# Mutating an antibody Fv against an XRE family regulator

The target is an XRE family transcriptional regulator from Betaproteobacteria, possibly a single domain of the full protein.

Target sequence: MKTRVIDGIEIEESSGNVYADLGMPDAEEMLVKCHLAMKIEEIIKSRRWTQQQAAEVLGMPQPKLSKMLRGQFRGISQAKMLECLNLLGRDVQIVVGPARRTRARAAGRLDVVFA

The site spans two helical stretches, around R47 to V57 and A79 to L88, and the loop from G89 to I94. The binder is an antibody Fv with a heavy chain (HC) and a light chain (LC), each numbered sequentially.

Starting design: VH: QVQLQQSDAELVKPGASVKISCKASGYTYTFSRIHWVKQKPEQGLEWIGYITIQTGTTKYNEKFKGKATLTADKSSSTAYMQLNSLTSEDSAVYFCKMGQDGYWGQGTTLTVSS VL: DIVMTQSQKFMSTSLGNRVSVTCKASQNKPILIAWFQQKPGQSPKTLIYSDTKRFSGVPDRFTGSGSGTDFTLTINNVQSEDLAEYFCQQSFRGVATFGGGTKLEIK

Folding the sequences together gives this model.
């Protein structure tokens, strides 16, 4: 556990985000897309569809789907990935949680939760 | 809890237009499609199209292109269907349905009569 | 367009029996199937979505099955409240189509 002293206060540095640990500038966005892509792939596998069949369901070229599932999704909007989940038969809810009283974090977090 | 509340029944004259609303209630924001379905007695269910409220993206059954226009108001979570150039063939119950979770509105009866 | 055919327009059964409502797709595409129940004067209610998943509050005596072009809603231990019309629906690339419906009567 790393700690730092800022303004006389000891602050714990901890990250549950691999993209932040790698120093990427858009780490929170990338983590959300990663979780969405993982779920999209999970659903495709659970239906025993080939990537070609899944691409047909999603209305996208199979090479684009393959890139997305391999983590090459920076150019794919979150809205497009949510649309993919809808086409795969999943509804999506956005839930705003209660205010947080954390001393180590200035902002809330964005979580992806699958039922 | 998502609920879909549709506007009241309409009685209109041939040649007129009508706009039916479907309001999603609750404070949970849903990224889902609102589908519209027509039902005439003895003819079953016909899919008209959908709109994604958040993006305004639409898709139509070819049969209803030119007849139906789907719009949405994001701020009120309300989808609208406008039906144009009404004839007696448009007399039916119209339902909205939310996405894959399958919540249905209560239906709006449209009667087109001279 | 993918046409959904419910060849049985009417079915009759007795309480406690098992019935199967069938639906056939005109094309073998990776479609998603839903099943709806509708009683006279009411909105349809979702029974099954995504082929086999029961909607919230639907008894486990309703099951969806099938693959390819042939799909089935099975109602075990038929109850008096199951008197209704049943529709299948397919979804593919955002386009949906309904079957013609099957009316279930209980003698």
């Amino acid at each position: 556990m790393k700690t730092r002293v800022i303004d006389g206060i000891e602050i714990e540095e901890s990250s549950g985000n691999v993209y932040a640990d790698l120093g990427m500038p858009d780490a929170e966005e990338m983590l959300v897309k990663c979780h969405l892509a993982m779920k999209i792939e999970e659903i495709i596998k659970s239906r025993r569809w080939t990537q070609q069949q899944a691409a047909e369901v999603l209305g996208m070229p199979q090479p684009k789907l393959s890139k997305m599932l391999r983590g090459q999704f920076r150019g794919i909007s979150q809205a497009k990935m949510l649309e993919c989940l809808n086409l795969l038969g999943r509804d999506v809810q956005i839930v705003v949680g209660p205010a947080r009283r954390t001393r180590a974090r200035a902002a809330g977090r964005l979580d992806v939760v699958f039922a | 809890q998502v609920q879909l509340q549709q506007s009241d029944a309409e009685l209109v004259k041939p040649g007129a237009s009508v706009k039916i609303s479907c309001k999603a209630s609750g404070y949970t924001y849903t990224f889902s499609r609102i589908h519209w379905v027509k039902q005439k007695p003895e003819q079953g269910l016909e899919w008209i199209g959908y709109i994604t409220i958040q993006t305004g993206t639409t898709k139509y059954n070819e049969k209803f292109k030119g007849k139906a226009t789907l719009t949405a108001d994001k701020s009120s979570s309300t989808a609208y269907m406008q039906l144009n150039s009404l004839t007696s063939e448009d007399s039916a119950v119209y339902f909205c349905k939310m996405g894959q979770d399958g919540y249905w509105g209560q239906g709006t009866t449209l009667t087109v009569s001279s | 367009d993918i046409v959904m055919t419910q060849s049985q327009k009417f079915m009759s059964t007795s309480l406690g029996n098992r019935v199967s409502v069938t639906c056939k797709a005109s094309q073998n595409k990776p479609i998603l199937i839903a099943w709806f129940q509708q009683k006279p004067g009411q909105s349809p209610k979702t029974l099954i979505y995504s082929d086999t998943k029961r909607f919230s509050g639907v008894p486990d005596r309703f099951t969806g099955s099938g693959s390819g072009t042939d799909f089935t809603l099975t109602i075990n231990n038929v109850q008096s409240e199951d008197l209704a019309e049943y529709f299948c629906q397919q979804s593919f690339r955002g386009v949906a189509t309904f079957g013609g419906g099957t009316k279930l009567e209980i003698k």

All structures here are computed rather than measured, so every effect on binding is a prediction. Binder residues carry an HC or LC label, and unlabeled residues belong to the target. Each round mutates the reference, the best design so far.

## Round 1: LC R93->A

LC R93, in CDR-L3, lies against E56 and V57 and hydrogen bonds to the E56 backbone. Trimming it to alanine makes the design more likely to bind, by the model, and this variant becomes the reference.

LC A93 keeps only the contact with V57. The lost hydrogen bond appears dispensable, though the contacts do not explain the gain.

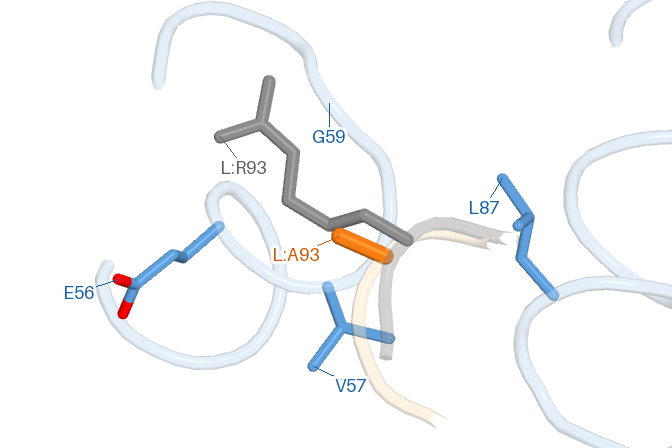
LC R93->A near E56, V57 and L87, with the old side chain in gray, the new one in orange and target residues in blue. Dashes in these pictures mark polar contacts in a single prediction; the text counts only contacts that most of the models share.

## Round 2: HC T55->F

HC T55, in CDR-H2, hydrogen bonds to E83. The phenylalanine variant comes out behind in the prediction and is dropped.

The ring reaches A79 but cannot replace the hydroxyl. HC F31 gains I94 and loses E83, while HC R33 loses N86. A small polar group probably suits the E83 carboxylate better than a bulky nonpolar one.

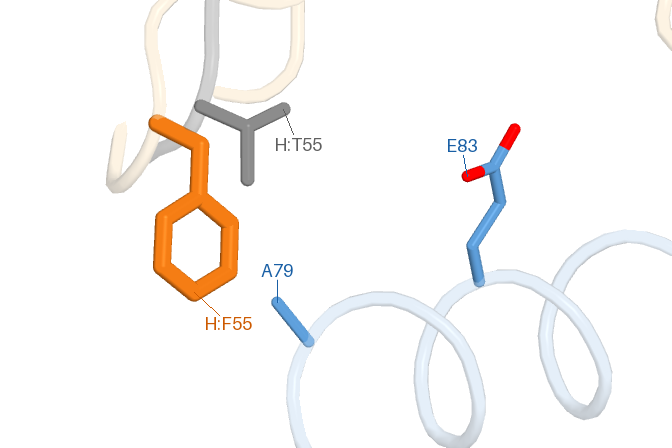
HC T55->F beside A79 and E83.

## Round 3: HC T52->I and LC S50->D

HC T52, in CDR-H2, has no consistent target contact, and LC S50, in CDR-L2, only grazes R47 and G89. The double mutant comes out ahead in the prediction, and both mutations enter the reference.

HC I52 rests against E83, and LC D50 forms a salt bridge with R47. HC S32 also meets D91, while LC A93 slips off V57. Added packing and charge pairing are both plausible causes, and this round cannot separate them.

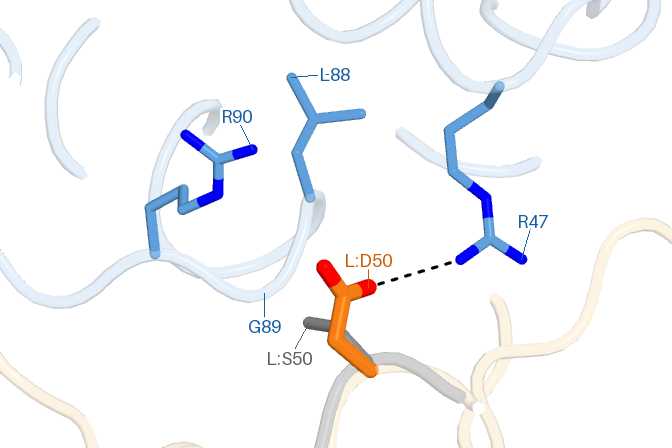
LC S50->D with R47, L88, G89 and R90.

## Round 4: HC D101->T

HC D101, in CDR-H3, sits close to the like charge of D91. Threonine leaves the design about as likely to bind, by the model, so the reference stands.

HC T101 hydrogen bonds to D91. Trading apparent repulsion for this bond brings no clear benefit, suggesting that the acidic pair costs little.

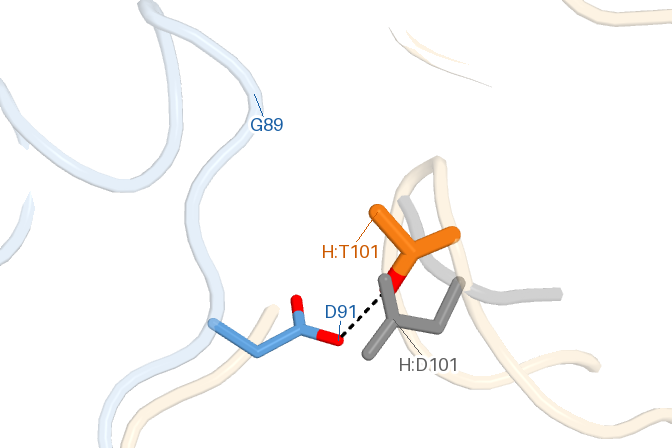
HC D101->T next to G89 and D91.

## Round 5: HC D101->H

The same aspartate beside D91 now becomes histidine. By the model, this variant is less likely to bind, and it is set aside.

HC H101 makes only glancing contact with G89 and D91. HC R33 gains L87 but loses its bond to the N86 backbone, HC F31 loses its packing on N86, and HC S32 leaves D91. The larger ring may disturb the seating of CDR-H1.

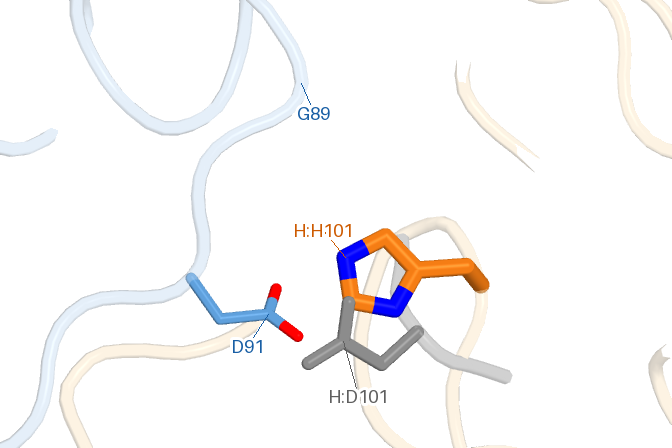
HC D101->H next to G89 and D91.

## Round 6: HC Y50->K

HC Y50, in CDR-H2, only brushes L87. With lysine here, the design falls far behind in the prediction and is discarded.

No reliable pose emerges, and so faint a contact does not explain the loss. The tyrosine may support the neighboring loops, or a charge may be unwelcome near L87.

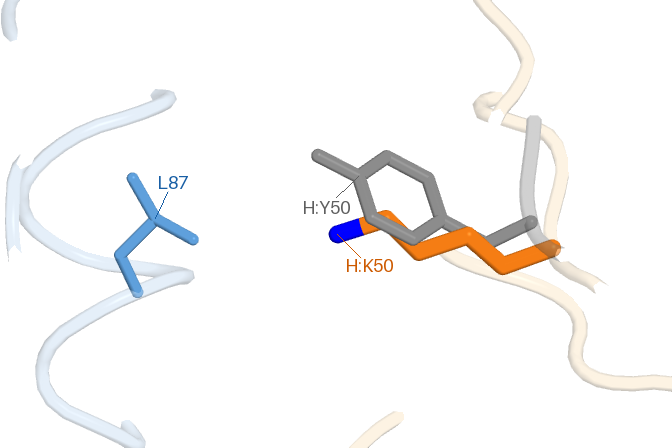
HC Y50->K near L87.

## Round 7: HC F31->I and HC G99->L

HC F31, in CDR-H1, packs against A79, L82, E83 and N86, and its backbone hydrogen bonds to N86 and the V92 main chain. HC G99 lightly touches D91. The double mutant is much less likely to bind, by the model, and neither mutation is kept.

The complex has no dependable pose. Isoleucine may fill the ring's space poorly, or leucine may crowd a position that had no side chain.

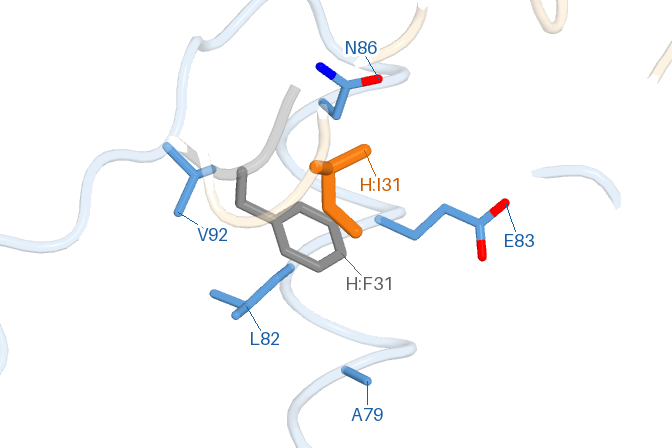
HC F31->I among A79, L82, E83, N86 and V92.

## Round 8: LC D51->E

LC D51, in CDR-L2, forms a salt bridge with R47. Glutamate comes out about level in the prediction, and the aspartate stays.

LC E51 makes the same bridge. The flexible arginine can apparently accommodate either length of acid.

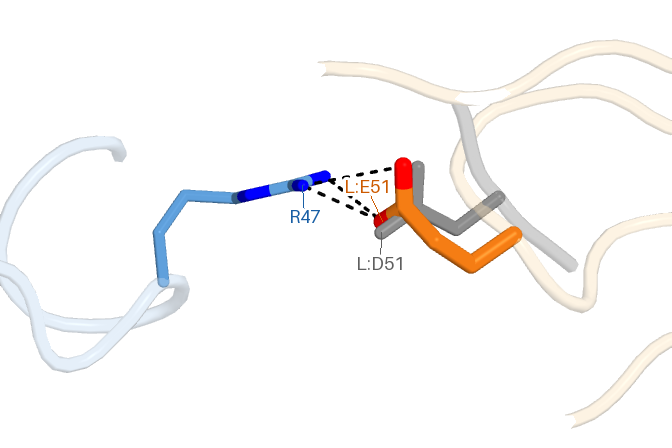
LC D51->E beside R47.

## Round 9: HC R33->L and LC P30->N

HC R33, in CDR-H1, contacts N86 and hydrogen bonds to its backbone. LC P30, in CDR-L1, nestles against W49, Q53 and V57. Together the mutations put the design far behind in the prediction, leaving the reference unchanged.

HC L33 merely skims N86 and L87, as LC N30 does R47, W49 and Q53. R47 gains contact with LC L32 but loses its hydrogen bond to the LC I31 backbone and its bridge to LC D51. Both mutated positions loosen, so either could be responsible.

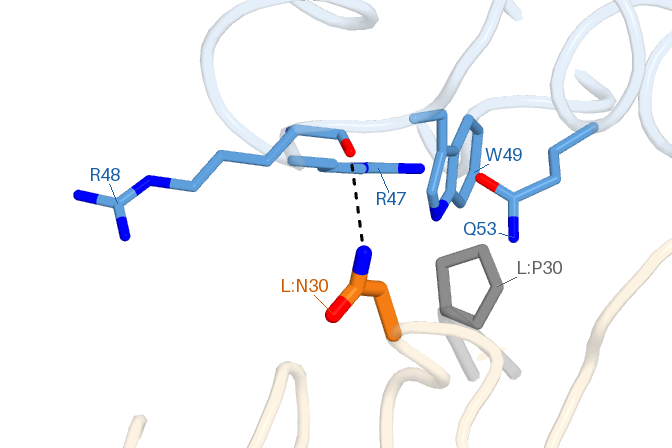
LC P30->N near R47, R48, W49 and Q53, with the old binder superposed on the new pose.

## Round 10: HC T57->H

HC T57, in CDR-H2, hydrogen bonds to E83. Histidine makes the design less likely to bind, by the model, and is not retained.

HC H57 hardly reaches E83. Although histidine can donate a hydrogen bond, its ring probably cannot put the donor where the short threonine does.

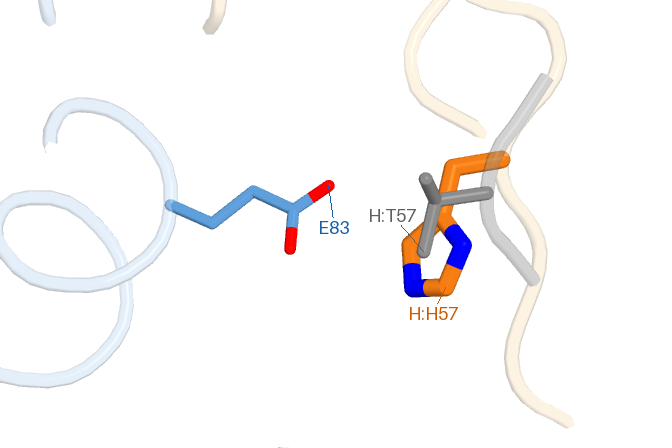
HC T57->H beside E83.

## Round 11: LC P30->N and LC A93->S

LC P30 contacts W49, Q53 and V57, while LC A93 is at the fringe of E56, V57 and L87. This pair comes out far behind in the prediction and is dropped.

The model cannot place the variant with confidence. LC P30->N is shared with round 9, which casts suspicion on losing proline's rigid, nonpolar ring, but neither round isolates it.

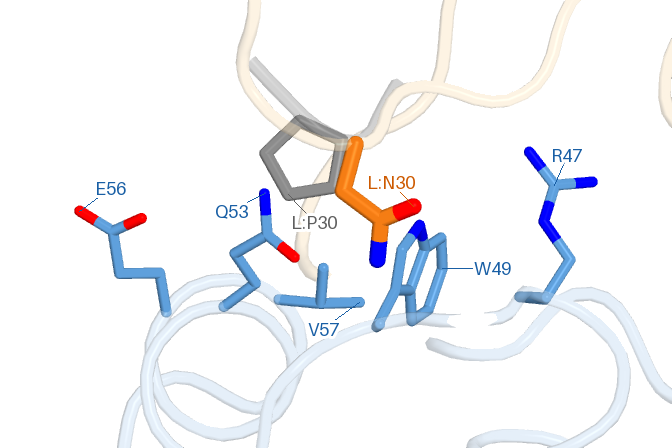
LC P30->N near R47, W49, Q53, E56 and V57, with the variant superposed on the earlier design's pose.

## Round 12: LC K29->G and LC F92->L

LC K29, in CDR-L1, forms a salt bridge with E56, and LC F92, in CDR-L3, covers E56 and V57. By the model, the double mutant is far less likely to bind, so the reference holds.

No trustworthy pose is found. Glycine removes a charge partner and may loosen the loop, while leucine offers less surface. This round alone cannot apportion the loss.

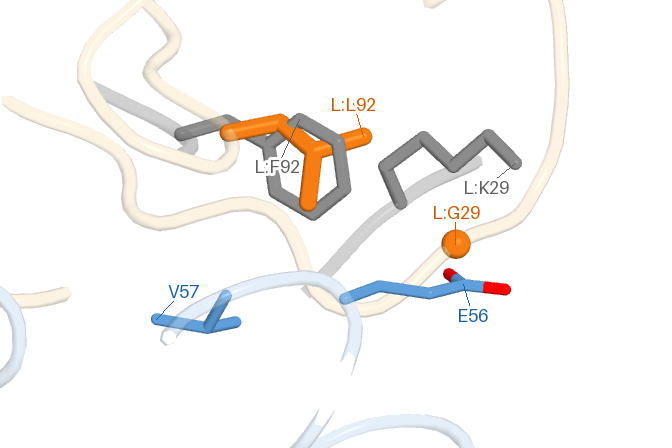
LC F92->L and LC K29->G beside E56 and V57.

## Round 13: HC F31->L

HC F31, which spans A79, L82, E83 and N86 and bonds through its backbone to N86 and V92, now changes alone. The leucine variant lands far behind in the prediction and is discarded.

HC L31 retains only L82. HC S32 loses D91, and HC R33 loses its packing and hydrogen bond at N86. The aromatic ring probably seats the whole loop in a way that a smaller aliphatic group cannot, which also fits round 7.

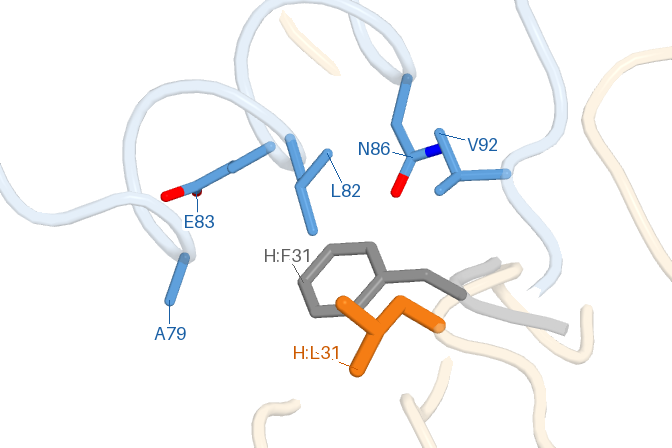
HC F31->L among A79, L82, E83, N86 and V92.

## Round 14: HC R33->Q

HC R33 lies against N86 and hydrogen bonds to its backbone. With glutamine, the design is more likely to bind, by the model, and becomes the reference.

HC Q33 keeps the N86 packing without that bond. HC T55 regains its hydrogen bond to E83, and LC A93 returns to V57. A shorter polar side chain may let the interface settle while still holding N86, which leucine only skimmed in round 9.

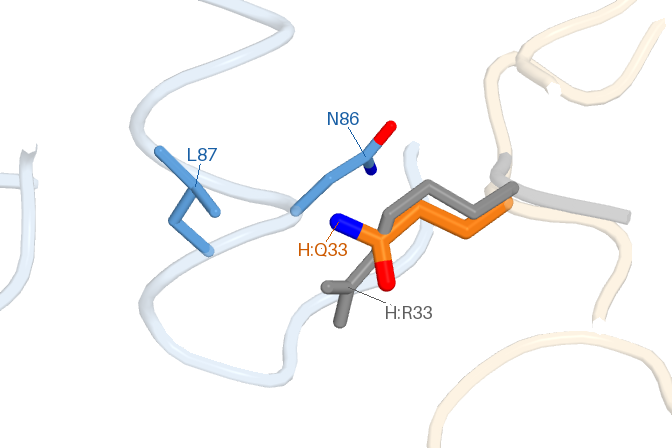
HC R33->Q near N86 and L87.

## Round 15: HC D101->N

HC D101 touches D91 despite their shared charge. Its neutral counterpart, asparagine, comes out roughly even in the prediction and is not adopted.

HC N101 hydrogen bonds to the G89 backbone. Taken with threonine and histidine, this suggests that compact size matters more here than charge.

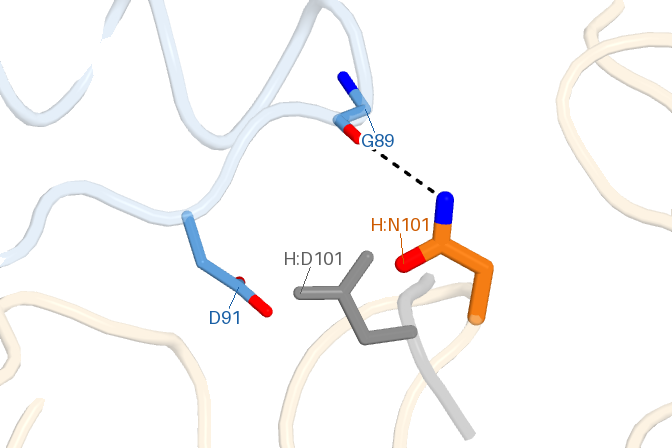
HC D101->N next to G89 and D91.

## Round 16: LC F92->L

LC F92, lying over E56 and V57, now changes alone. The model finds the variant about as likely to bind, and phenylalanine stays.

LC L92 covers the same residues, although LC A93 loses V57. An aliphatic group seems sufficient. This points to LC K29->G, or the combination, as the problem in round 12, though the reference has since changed.

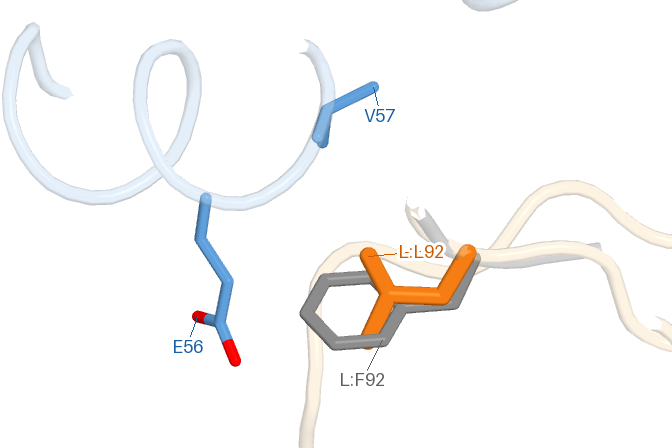
LC F92->L beside E56 and V57.

## Round 17: HC D101->N and LC P30->E

HC D101 adjoins D91, and LC P30 sits against W49, Q53 and V57. The combination comes out behind in the prediction and is not carried forward.

HC N101 only grazes D91. LC E30 contacts W49 and Q53 and hydrogen bonds to Q53, but gives up V57 and brings a negative charge near E56. Because HC D101->N alone made little difference, the glutamate is the likelier cause.

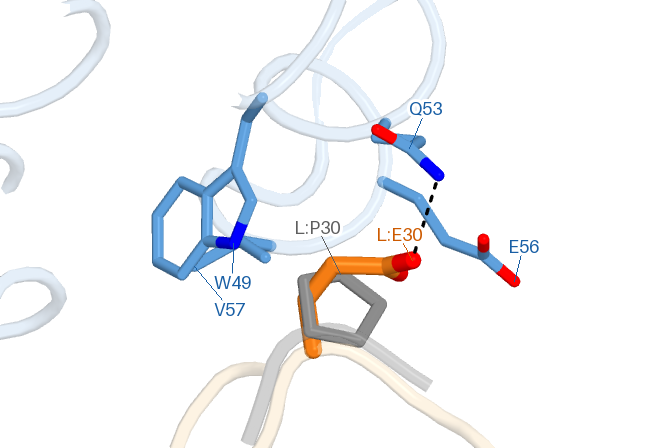
LC P30->E among W49, Q53, E56 and V57.

## Round 18: LC P30->G and LC K53->I

LC P30 meets W49, Q53 and V57, while LC K53, in CDR-L2, lies near the like charge of R90. Mutating both leaves the design much less likely to bind, by the model, and neither is kept.

The pose is too uncertain to interpret. Glycine removes proline's packing surface and backbone restraint, which may outweigh any relief near R90, but the isoleucine could also contribute.

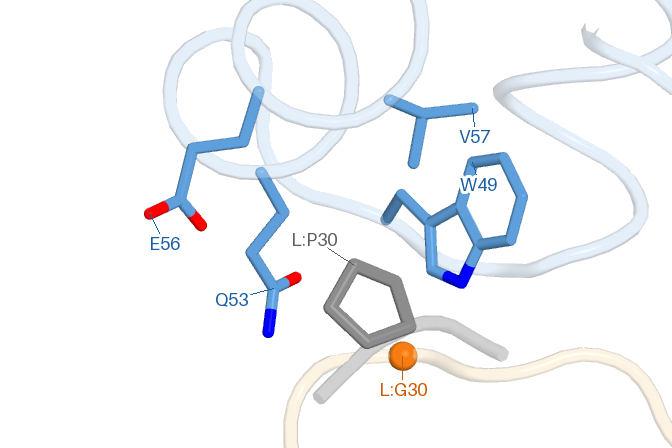
LC P30->G near W49, Q53, E56 and V57, with the variant superposed on the earlier design's pose.

## The final design

The best design is the reference from round 14, carrying LC R93->A, HC T52->I, LC S50->D and HC R33->Q. It comes out far ahead of the start in the prediction, with moderate confidence in its modeled interface.

Final design: VH: QVQLQQSDAELVKPGASVKISCKASGYTYTFSQIHWVKQKPEQGLEWIGYIIIQTGTTKYNEKFKGKATLTADKSSSTAYMQLNSLTSEDSAVYFCKMGQDGYWGQGTTLTVSS VL: DIVMTQSQKFMSTSLGNRVSVTCKASQNKPILIAWFQQKPGQSPKTLIYDDTKRFSGVPDRFTGSGSGTDFTLTINNVQSEDLAEYFCQQSFAGVATFGGGTKLEIK

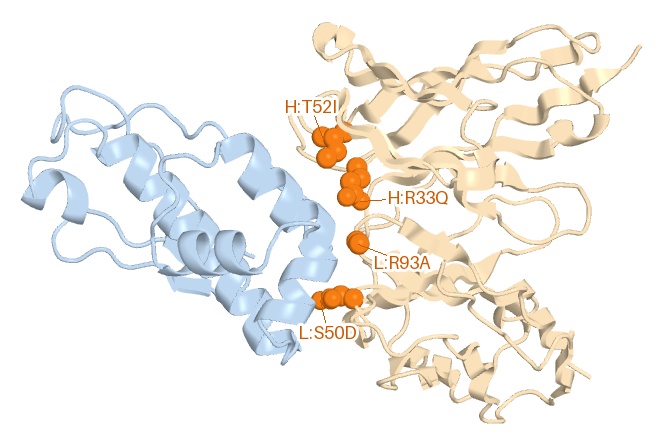
The final complex, with the target in pale blue, the binder in pale orange and side chains that differ from the start as orange spheres.

## What the predictions favor for this target

On the heavy chain, the predictions favor an aromatic anchor at HC F31, packed against L82, E83, N86 and V92, with the CDR-H1 backbone bonded to the target main chain at V92 and I94. E83 suits the small hydroxyls of HC T55 and HC T57, with HC I52 alongside. At N86, the neutral, polar HC Q33 is preferred to arginine.

On the light chain, they favor compact nonpolar packing from LC P30 against W49, Q53 and V57, and alanine over arginine at LC 93. Opposite charges pair LC D50 and LC D51 with R47, and LC K29 with E56, although the value of each bridge is not isolated. LC 51 accepts either acid, LC 92 accepts phenylalanine or leucine, and HC 101 accepts aspartate, threonine or asparagine.

The predictions argue against an aliphatic residue at HC 31, lysine at HC 50, and rings in place of HC T55, HC T57 or HC D101. Replacing LC P30 or removing the LC K29 side chain also looks risky, though that evidence comes only from paired mutations.